User: The target is a bacterial HIT-like protein: MVDCVFCGLPPEATIMENNYFRVIYDRNPVSKGHALIISKRHMRNIFEASAEEMAAMGKLLKQVKEKLDEEYQPDGYNVMANIEAVAGQSVFHMHLHVIPRYLGDNDVLKRIQ

The starting design is an 88-residue minibinder: SPIEELYTITVDGVTFTFFRDGDTYFVETSSERIRAMLLQDDDGDYFLFLFRINPEGGQNLFVYMFSRDLERNLRRSIEDFMRWVRSQ

Predicted starting complex, target first:
């Protein structure tokens, strides 16, 4: 899809990947280390994922957390997605936010799309 | 095999009831605006998916991941999620 910002991502933006998903840092981060897990297949949202894709996403999520723990030493994480425009989805290509959280930060989730 | 009721957790008036059927978990909630799913992967790690359903369409999904202490971590995760729901 040439009109999809996630389908057109340059390979060098990818910080981790497996057969079904890639990870990038969010271009408009809400916290240090804010990353996105993005499906390689153009699917609208998580409800279109196969069981195999869901398993691959879970494995990658664990690996991303390990990487972010090493690099940023956050105090916790929010992992979330907005589904459909009314709920804040602005890019209709499945992506999952991985948001490191730090003691004392505030209102971080208010800026998620 | 019989379906086993595992836990009932109530937060902010919403009840989450967790069941197991063999290797599959399923979750019922007392609210039309809250949906939940629980999965366990091959490593034995748990993924709890909590959805807030927007009356106008769409949903907000939060994912919680933990390895053990299932009931305690289900409760903590639901409390965190419902705190977010209250703030909306």
């Amino acid at each position: 899809m040439v009109d999809c910002v996630f389908c057109g991502l340059p390979p060098e933006a990818t910080i981790m990947e497996n057969n079904y998903f890639r990870v990038i840092y969010d271009r408009n981060p809400v916290s240090k280390g804010h990353a996105l897990i993005i499906s390689k297949r153009h699917m609208r949202n998580i409800f279109e994922a196969s069981a195999e894709e869901m398993a691959a996403m879970g494995k990658l999520l664990k690996q991303v957390k390990e990487k972010l723990d090493e690099e940023y030493q956050p105090d916790g994480y929010n992992v979330m997605a907005n589904i459909e425009a009314v709920a804040g989805q602005s890019v209709f290509h499945m992506h999952l936010h991985v948001i490191p959280r730090y003691l004392g930060d505030n209102d971080v989730l208010k800026r998620i799309q | 095999s019989p379906i086993e009721e595992l836990y009932t957790i109530t937060v902010d008036g919403v009840t989450f009831t967790f069941f197991r059927d063999g290797d599959t978990y399923f979750v019922e909630t007392s609210s039309e605006r809250i949906r939940a799913m629980l999965l366990q992967d091959d490593d034995g790690d748990y993924f709890l998916f909590l959805f807030r359903i927007n009356p106008e369409g769409g949903q907000n999904l939060f994912v919680y991941m933990f390895s053990r202490d299932l009931e305690r971590n289900l409760r903590r995760s639901i409390e965190d999620f419902m705190r977010w729901v209250r703030s909306q």

Where do they meet?

Expert: Binder residues Q59, L61 and V63 lie on a strand that forms backbone hydrogen bonds with target I83, A81 and V79. The neighbouring binder strand lays phenylalanines against the target's helices, and a group of binder aspartates meets target K62. All structures and binding effects here are computed predictions, not laboratory measurements. Each step makes one substitution in the parent, meaning the best design so far.

User: Is V to M at position 63 a favourable change for binding?

Expert: Binder V63 pairs with the backbone of target V79 and rests against that residue. The substitution is predicted to be very unfavourable, so valine stays. The variant cannot be placed reliably on the target, leaving no new contacts to interpret. Possibly the longer methionine does not fit where the strands meet.

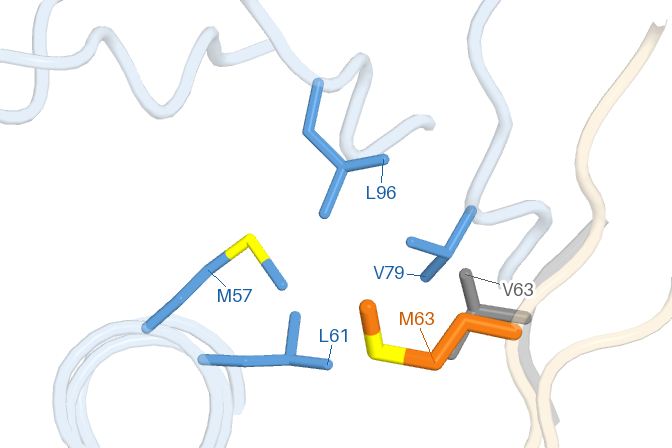
V to M at binder position 63, with the old side chain gray, the new one orange, and target M57, L61, V79 and L96 blue. Only one of the repeated predictions is pictured each time, with dashes for its possible hydrogen bonds; the description keeps to bonds found in a majority of the models.

User: Can I order D to N at position 43 without worrying about losing binding?

Expert: Binder D43 sits in a loop and forms a salt bridge with target K62. No, predicted binding drops sharply. Asparagine only grazes K62. Since it is about the size of aspartate, the missing negative charge is the likely cause.

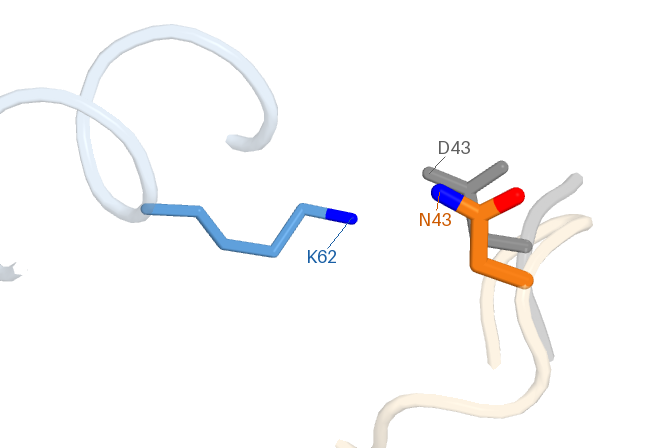
D to N at binder position 43, beside target K62.

User: Is Q to A at position 59 an upgrade over the parent?

Expert: Binder Q59 lies against target F47 and I83 and pairs with the I83 backbone. Yes, it is a predicted upgrade, and A59 is carried forward. Alanine gives up target F47 but keeps both interactions with I83, while binder F49 gains contact with target M57. A smaller side chain may let the surrounding hydrophobic surfaces settle closer together.

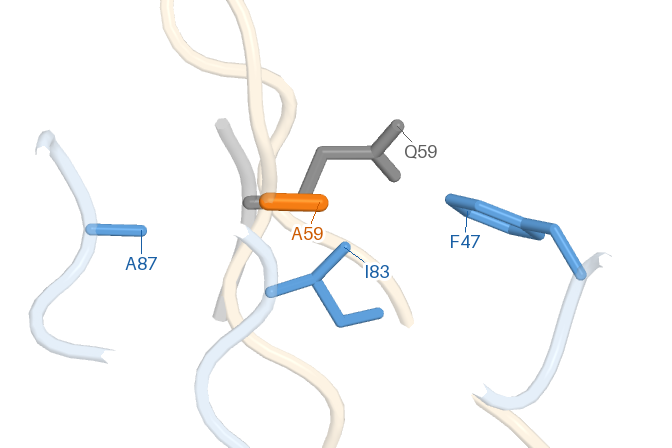
Q to A at binder position 59, with target F47, I83 and A87.

User: After A to W at position 59, how well does this binder bind?

Expert: Binder A59 touches target I83 and bonds to its backbone. With tryptophan, the design is expected to bind less well, so alanine stays. W59 keeps those interactions and reaches target F47, but binder F51 loses the contact it has with I83 in the parent. The large ring may crowd its neighbour.

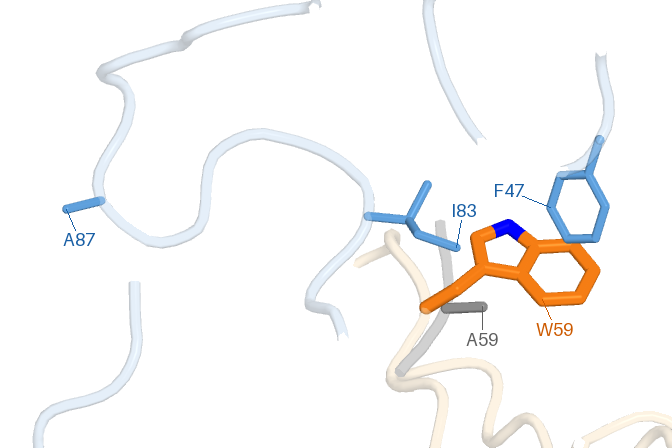
A to W at binder position 59, with target F47, I83 and A87.

User: Is F to Y at position 47 harmful or helpful?

Expert: The binder's F47 extends from a strand onto target G58, L61 and K62. The substitution is very harmful, according to the prediction. Tyrosine still touches G58 and L61 and hydrogen-bonds to the G58 backbone, but both it and binder D45 lose their packing against K62. Accommodating the hydroxyl probably disturbs the fit around that lysine.

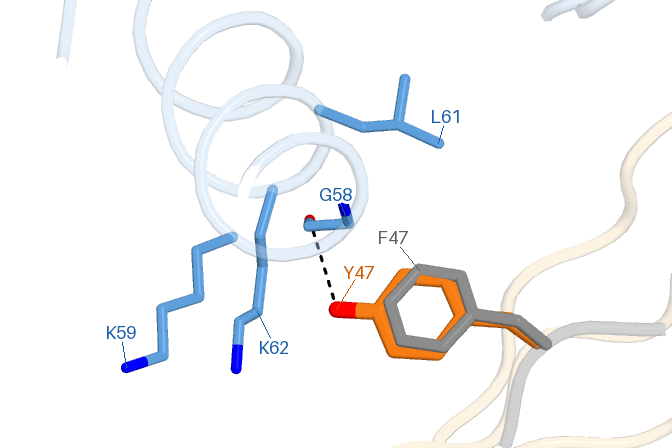
F to Y at binder position 47, with target G58, K59, L61 and K62.

User: Would M to E at position 65 be favourable?

Expert: In the parent, binder M65 reaches from the pairing strand to target L61 and K62. The predicted effect is neutral, and the parent stands. Glutamate keeps K62, loses L61 and forms a salt bridge with target K65, so the charge pair may offset the lost hydrophobic contact.

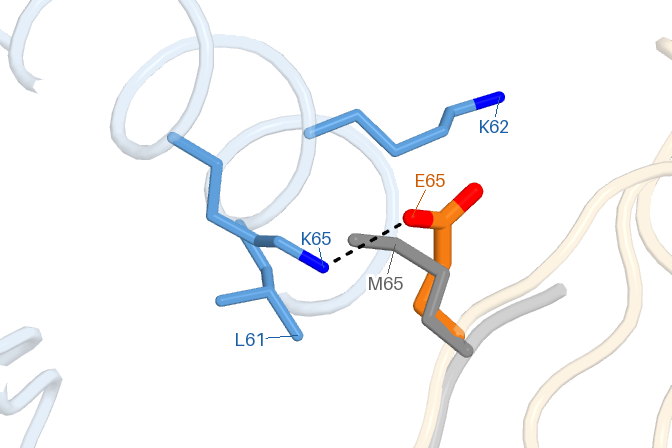
M to E at binder position 65, with target L61, K62 and K65.

User: Can I make D to Q at position 41 without losing binding?

Expert: Binder D41, on a strand, is another salt-bridge partner of target K62. No, binding is expected to drop. Glutamine instead hydrogen-bonds to the backbone of target A55 and touches G58, which apparently does not make up for the lost charge pair.

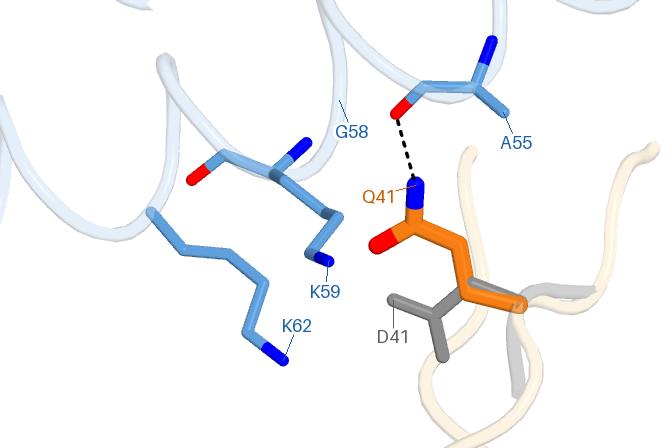
D to Q at binder position 41, with target A55, G58, K59 and K62.

User: Does F to L at position 51 improve on the parent?

Expert: Binder F51 projects from its strand onto target F47 and I83. No, the prediction is a downgrade. Leucine retains target F47 but loses I83, suggesting that it lacks the breadth to span both, even though it is hydrophobic.

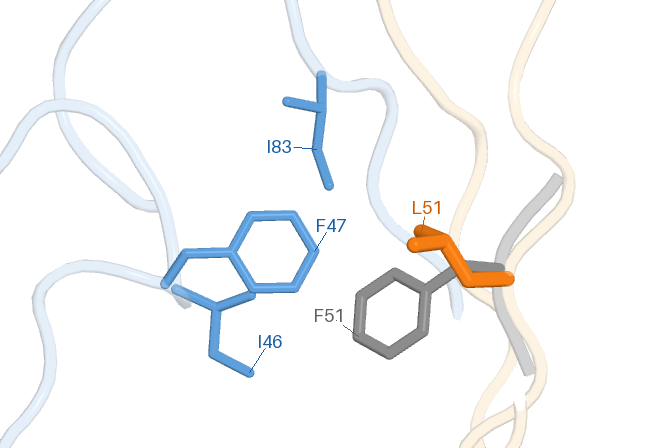
F to L at binder position 51, with target I46, F47 and I83.

User: How well does it bind after F to N at position 51?

Expert: This step replaces the same ring that bridges target F47 and I83. Predicted binding is far weaker, so phenylalanine stays. Like leucine, asparagine touches only target F47, so the contacts alone do not explain the larger loss. Placing a polar amide against a hydrophobic patch probably adds a cost.

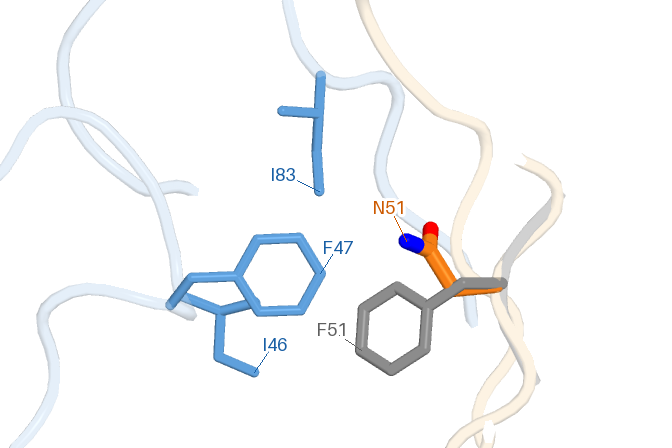
F to N at binder position 51, with target I46, F47 and I83.

User: Does N to Y at position 60 help or harm?

Expert: Binder N60, on the pairing strand, hydrogen-bonds to target N82 and the backbone of A87. The substitution harms modelled binding. Tyrosine leans on N82 but makes neither bond, and its bulk may be awkward in this space.

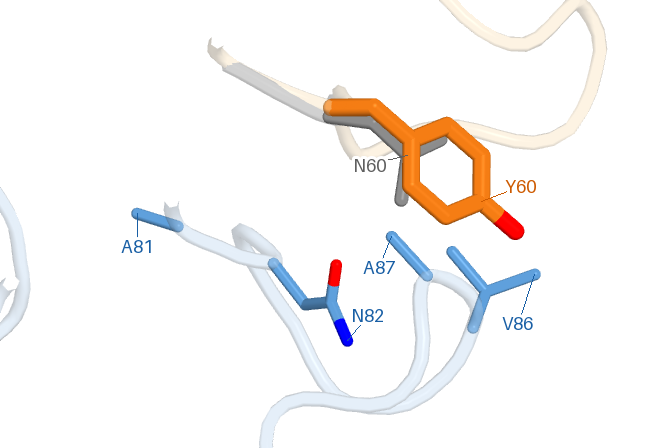
N to Y at binder position 60, with target A81, N82, V86 and A87.

User: Is G to M at position 57 a favourable change?

Expert: Binder G57, early in the pairing strand, only brushes target V86. The change is predicted to be neither favourable nor harmful, and glycine stays. Methionine skims target F47, I83 and E84, probably too lightly to add anything.

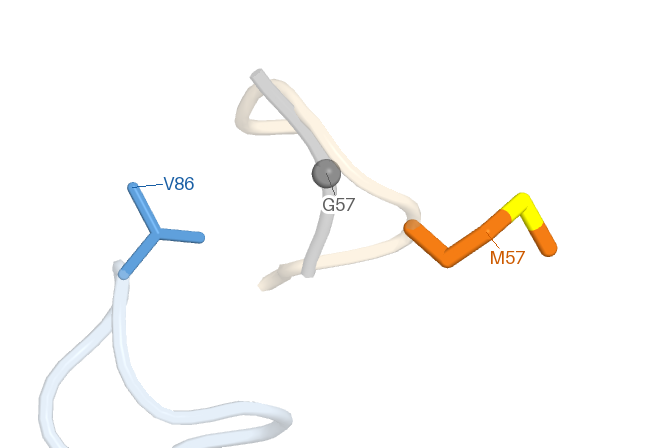
G to M at binder position 57, with target V86.

User: Is E to D at position 56 safe to order?

Expert: Binder E56 is a loop residue in marginal contact with target V86. Yes, binding is expected to hold steady, though the parent is kept. Aspartate sits more closely against V86, but a charged group presumably gains little from a valine.

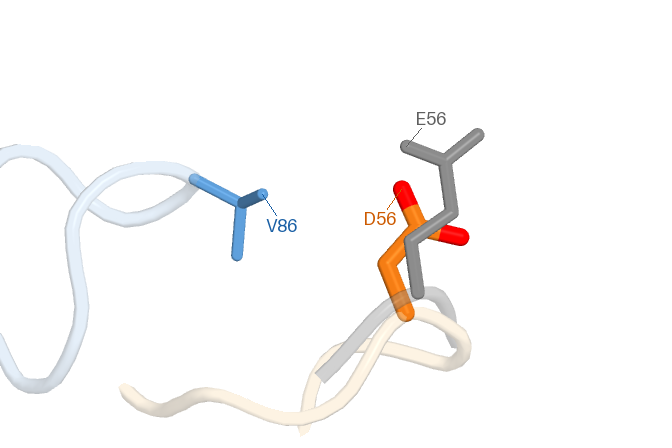
E to D at binder position 56, with target V86.

User: Would D to W at position 43 be an upgrade?

Expert: Binder D43 supplies the loop's salt bridge to target K62. No, it is a computed downgrade. Tryptophan rests on target K59 instead. Both replacements here remove the charge and fare worse, although this new contact may explain why tryptophan costs less than asparagine.

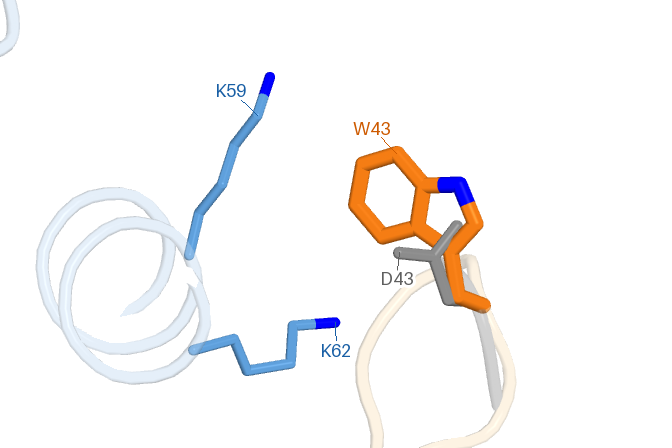
D to W at binder position 43, with target K59 and K62.

User: With A to L at position 59, how well does the design bind?

Expert: Binder A59 meets target I83 through packing and a backbone bond. The variant is predicted to bind less well. Leucine keeps both and adds target F47, but binder F47 loses target L61, binder F49 loses target M57, and binder F51 loses target I83. As with glutamine and tryptophan, extra bulk here seems to compromise packing elsewhere.

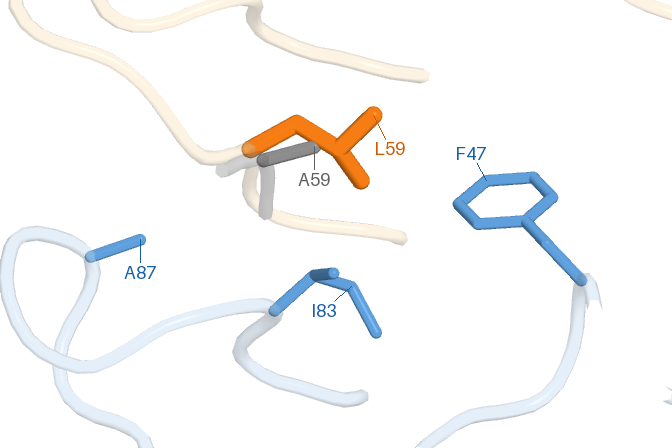
A to L at binder position 59, with target F47, I83 and A87.

User: Is N to V at position 60 harmful or helpful?

Expert: Binder N60 provides the hydrogen bonds to target N82 and A87. The substitution is neither, by the prediction, and asparagine stays. Valine loses those bonds and only grazes target M80, A81, N82 and A87. Its preference for strands may compensate, and the result suggests that tyrosine's trouble involves size or shape as well as any lost bonds.

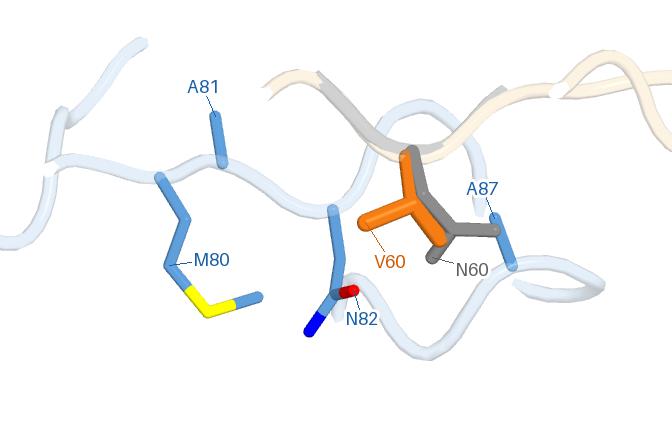
N to V at binder position 60, with target M80, A81, N82 and A87.

User: Does F to L at position 62 favour binding?

Expert: Binder F62, on the pairing strand, lies against target M80 and L109. No, the prediction is unfavourable. Leucine keeps M80 but loses L109, and a new contact between binder F51 and target I46 does not rescue it. The ring's longer reach probably matters.

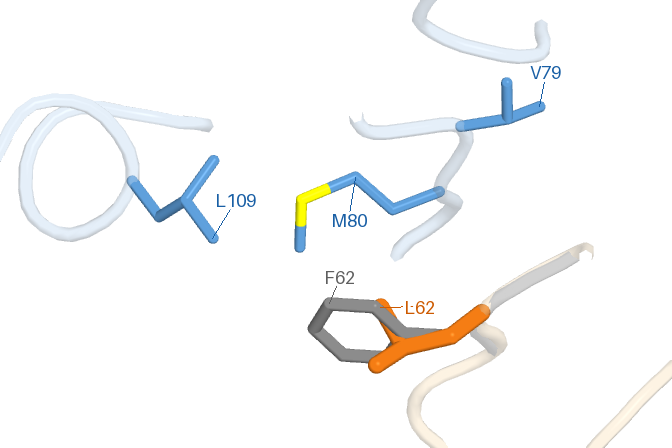
F to L at binder position 62, with target V79, M80 and L109.

User: Can I order E to M at position 56 and keep binding?

Expert: Binder E56 just reaches target V86 from its loop. Yes, predicted binding is about level, so the parent stands. Methionine settles against V86, yet like aspartate it brings no clear benefit, suggesting that this position contributes little.

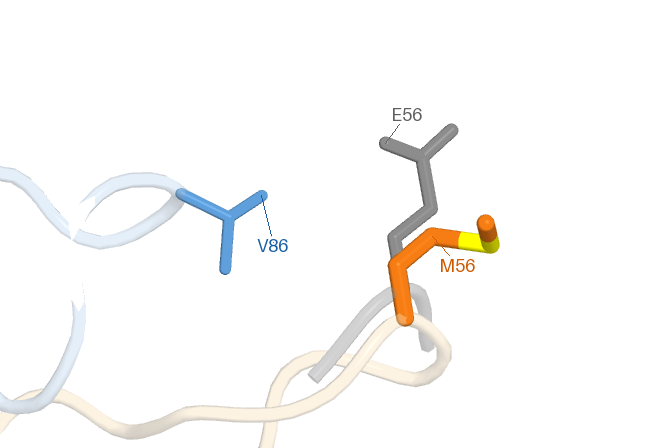
E to M at binder position 56, with target V86.

User: Is N to F at position 54 an upgrade over the parent?

Expert: Binder N54 shares a strand with F51 and, in the parent, makes only faint contact with target V86 and A87. Yes, it is a predicted upgrade, and F54 is carried forward. The ring lies against both residues, although binder F51 loses target I83. Covering this hydrophobic patch seems to outweigh that loss.

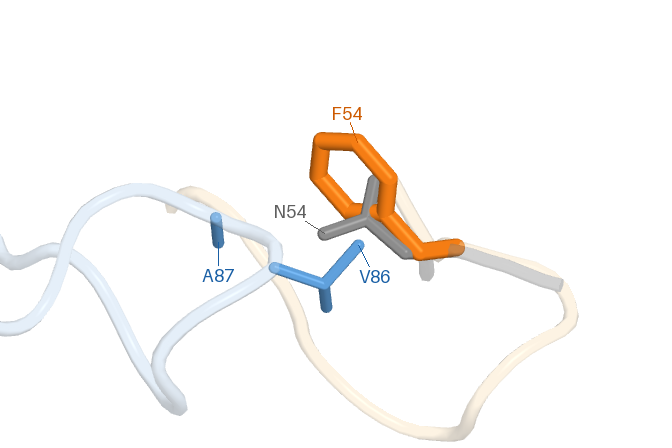
N to F at binder position 54, with target V86 and A87.

User: After F to Y at position 54, how well does it bind?

Expert: Binder F54 now covers target V86 and A87. The variant is expected to bind about as well as before, so phenylalanine stays. Tyrosine makes the same contacts, which suggests that the ring does the work and the hydroxyl is tolerated.

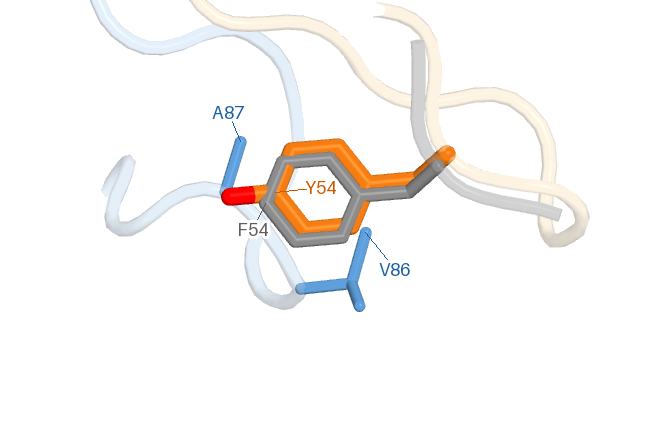
F to Y at binder position 54, with target V86 and A87.

User: Which design comes out best overall?

Expert: The best combines Q to A at position 59 with N to F at position 54. It is predicted to bind far better than the start, and its interface is modelled with confidence.

Its sequence is: SPIEELYTITVDGVTFTFFRDGDTYFVETSSERIRAMLLQDDDGDYFLFLFRIFPEGGANLFVYMFSRDLERNLRRSIEDFMRWVRSQ

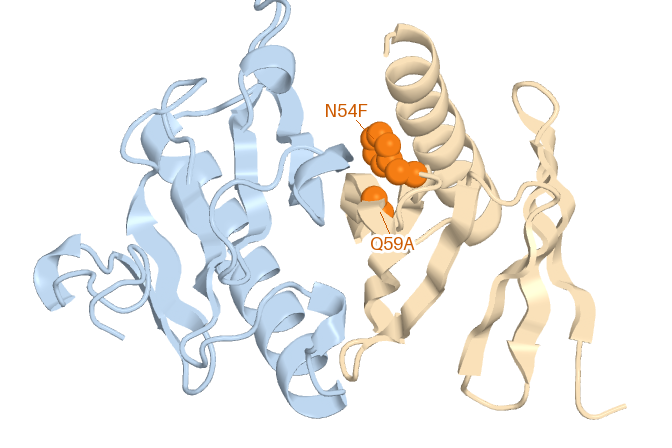
The final complex, with the target pale blue, the binder pale orange, and the substituted side chains A59 and F54 as orange spheres.

User: What does this target want from a binder?

Expert: The predictions favour a strand whose positions 59, 61 and 63 pair with the backbone of target I83, A81 and V79. Position 59 does best with alanine rather than glutamine, leucine or tryptophan, and 63 strongly prefers valine to methionine. Position 60 accepts asparagine or valine, but tyrosine is disfavoured.

Around that strand, they favour aromatic packing: binder F51 on target F47, binder F62 on target M80 and L109, and phenylalanine or tyrosine at 54 over target V86 and A87. Binder F49 covers target M54 and M57, though no substitution tests it. Leucine at 51 or 62 is best avoided, and asparagine at 51 especially so.

At target K62, the predictions favour negative charge from binder D41 and D43, alongside the untested D45, and phenylalanine rather than tyrosine at binder position 47. Binder positions 56, 57 and 65 tolerate the substitutions tried, so they look like safer places to vary than the aspartates and ring surrounding that lysine.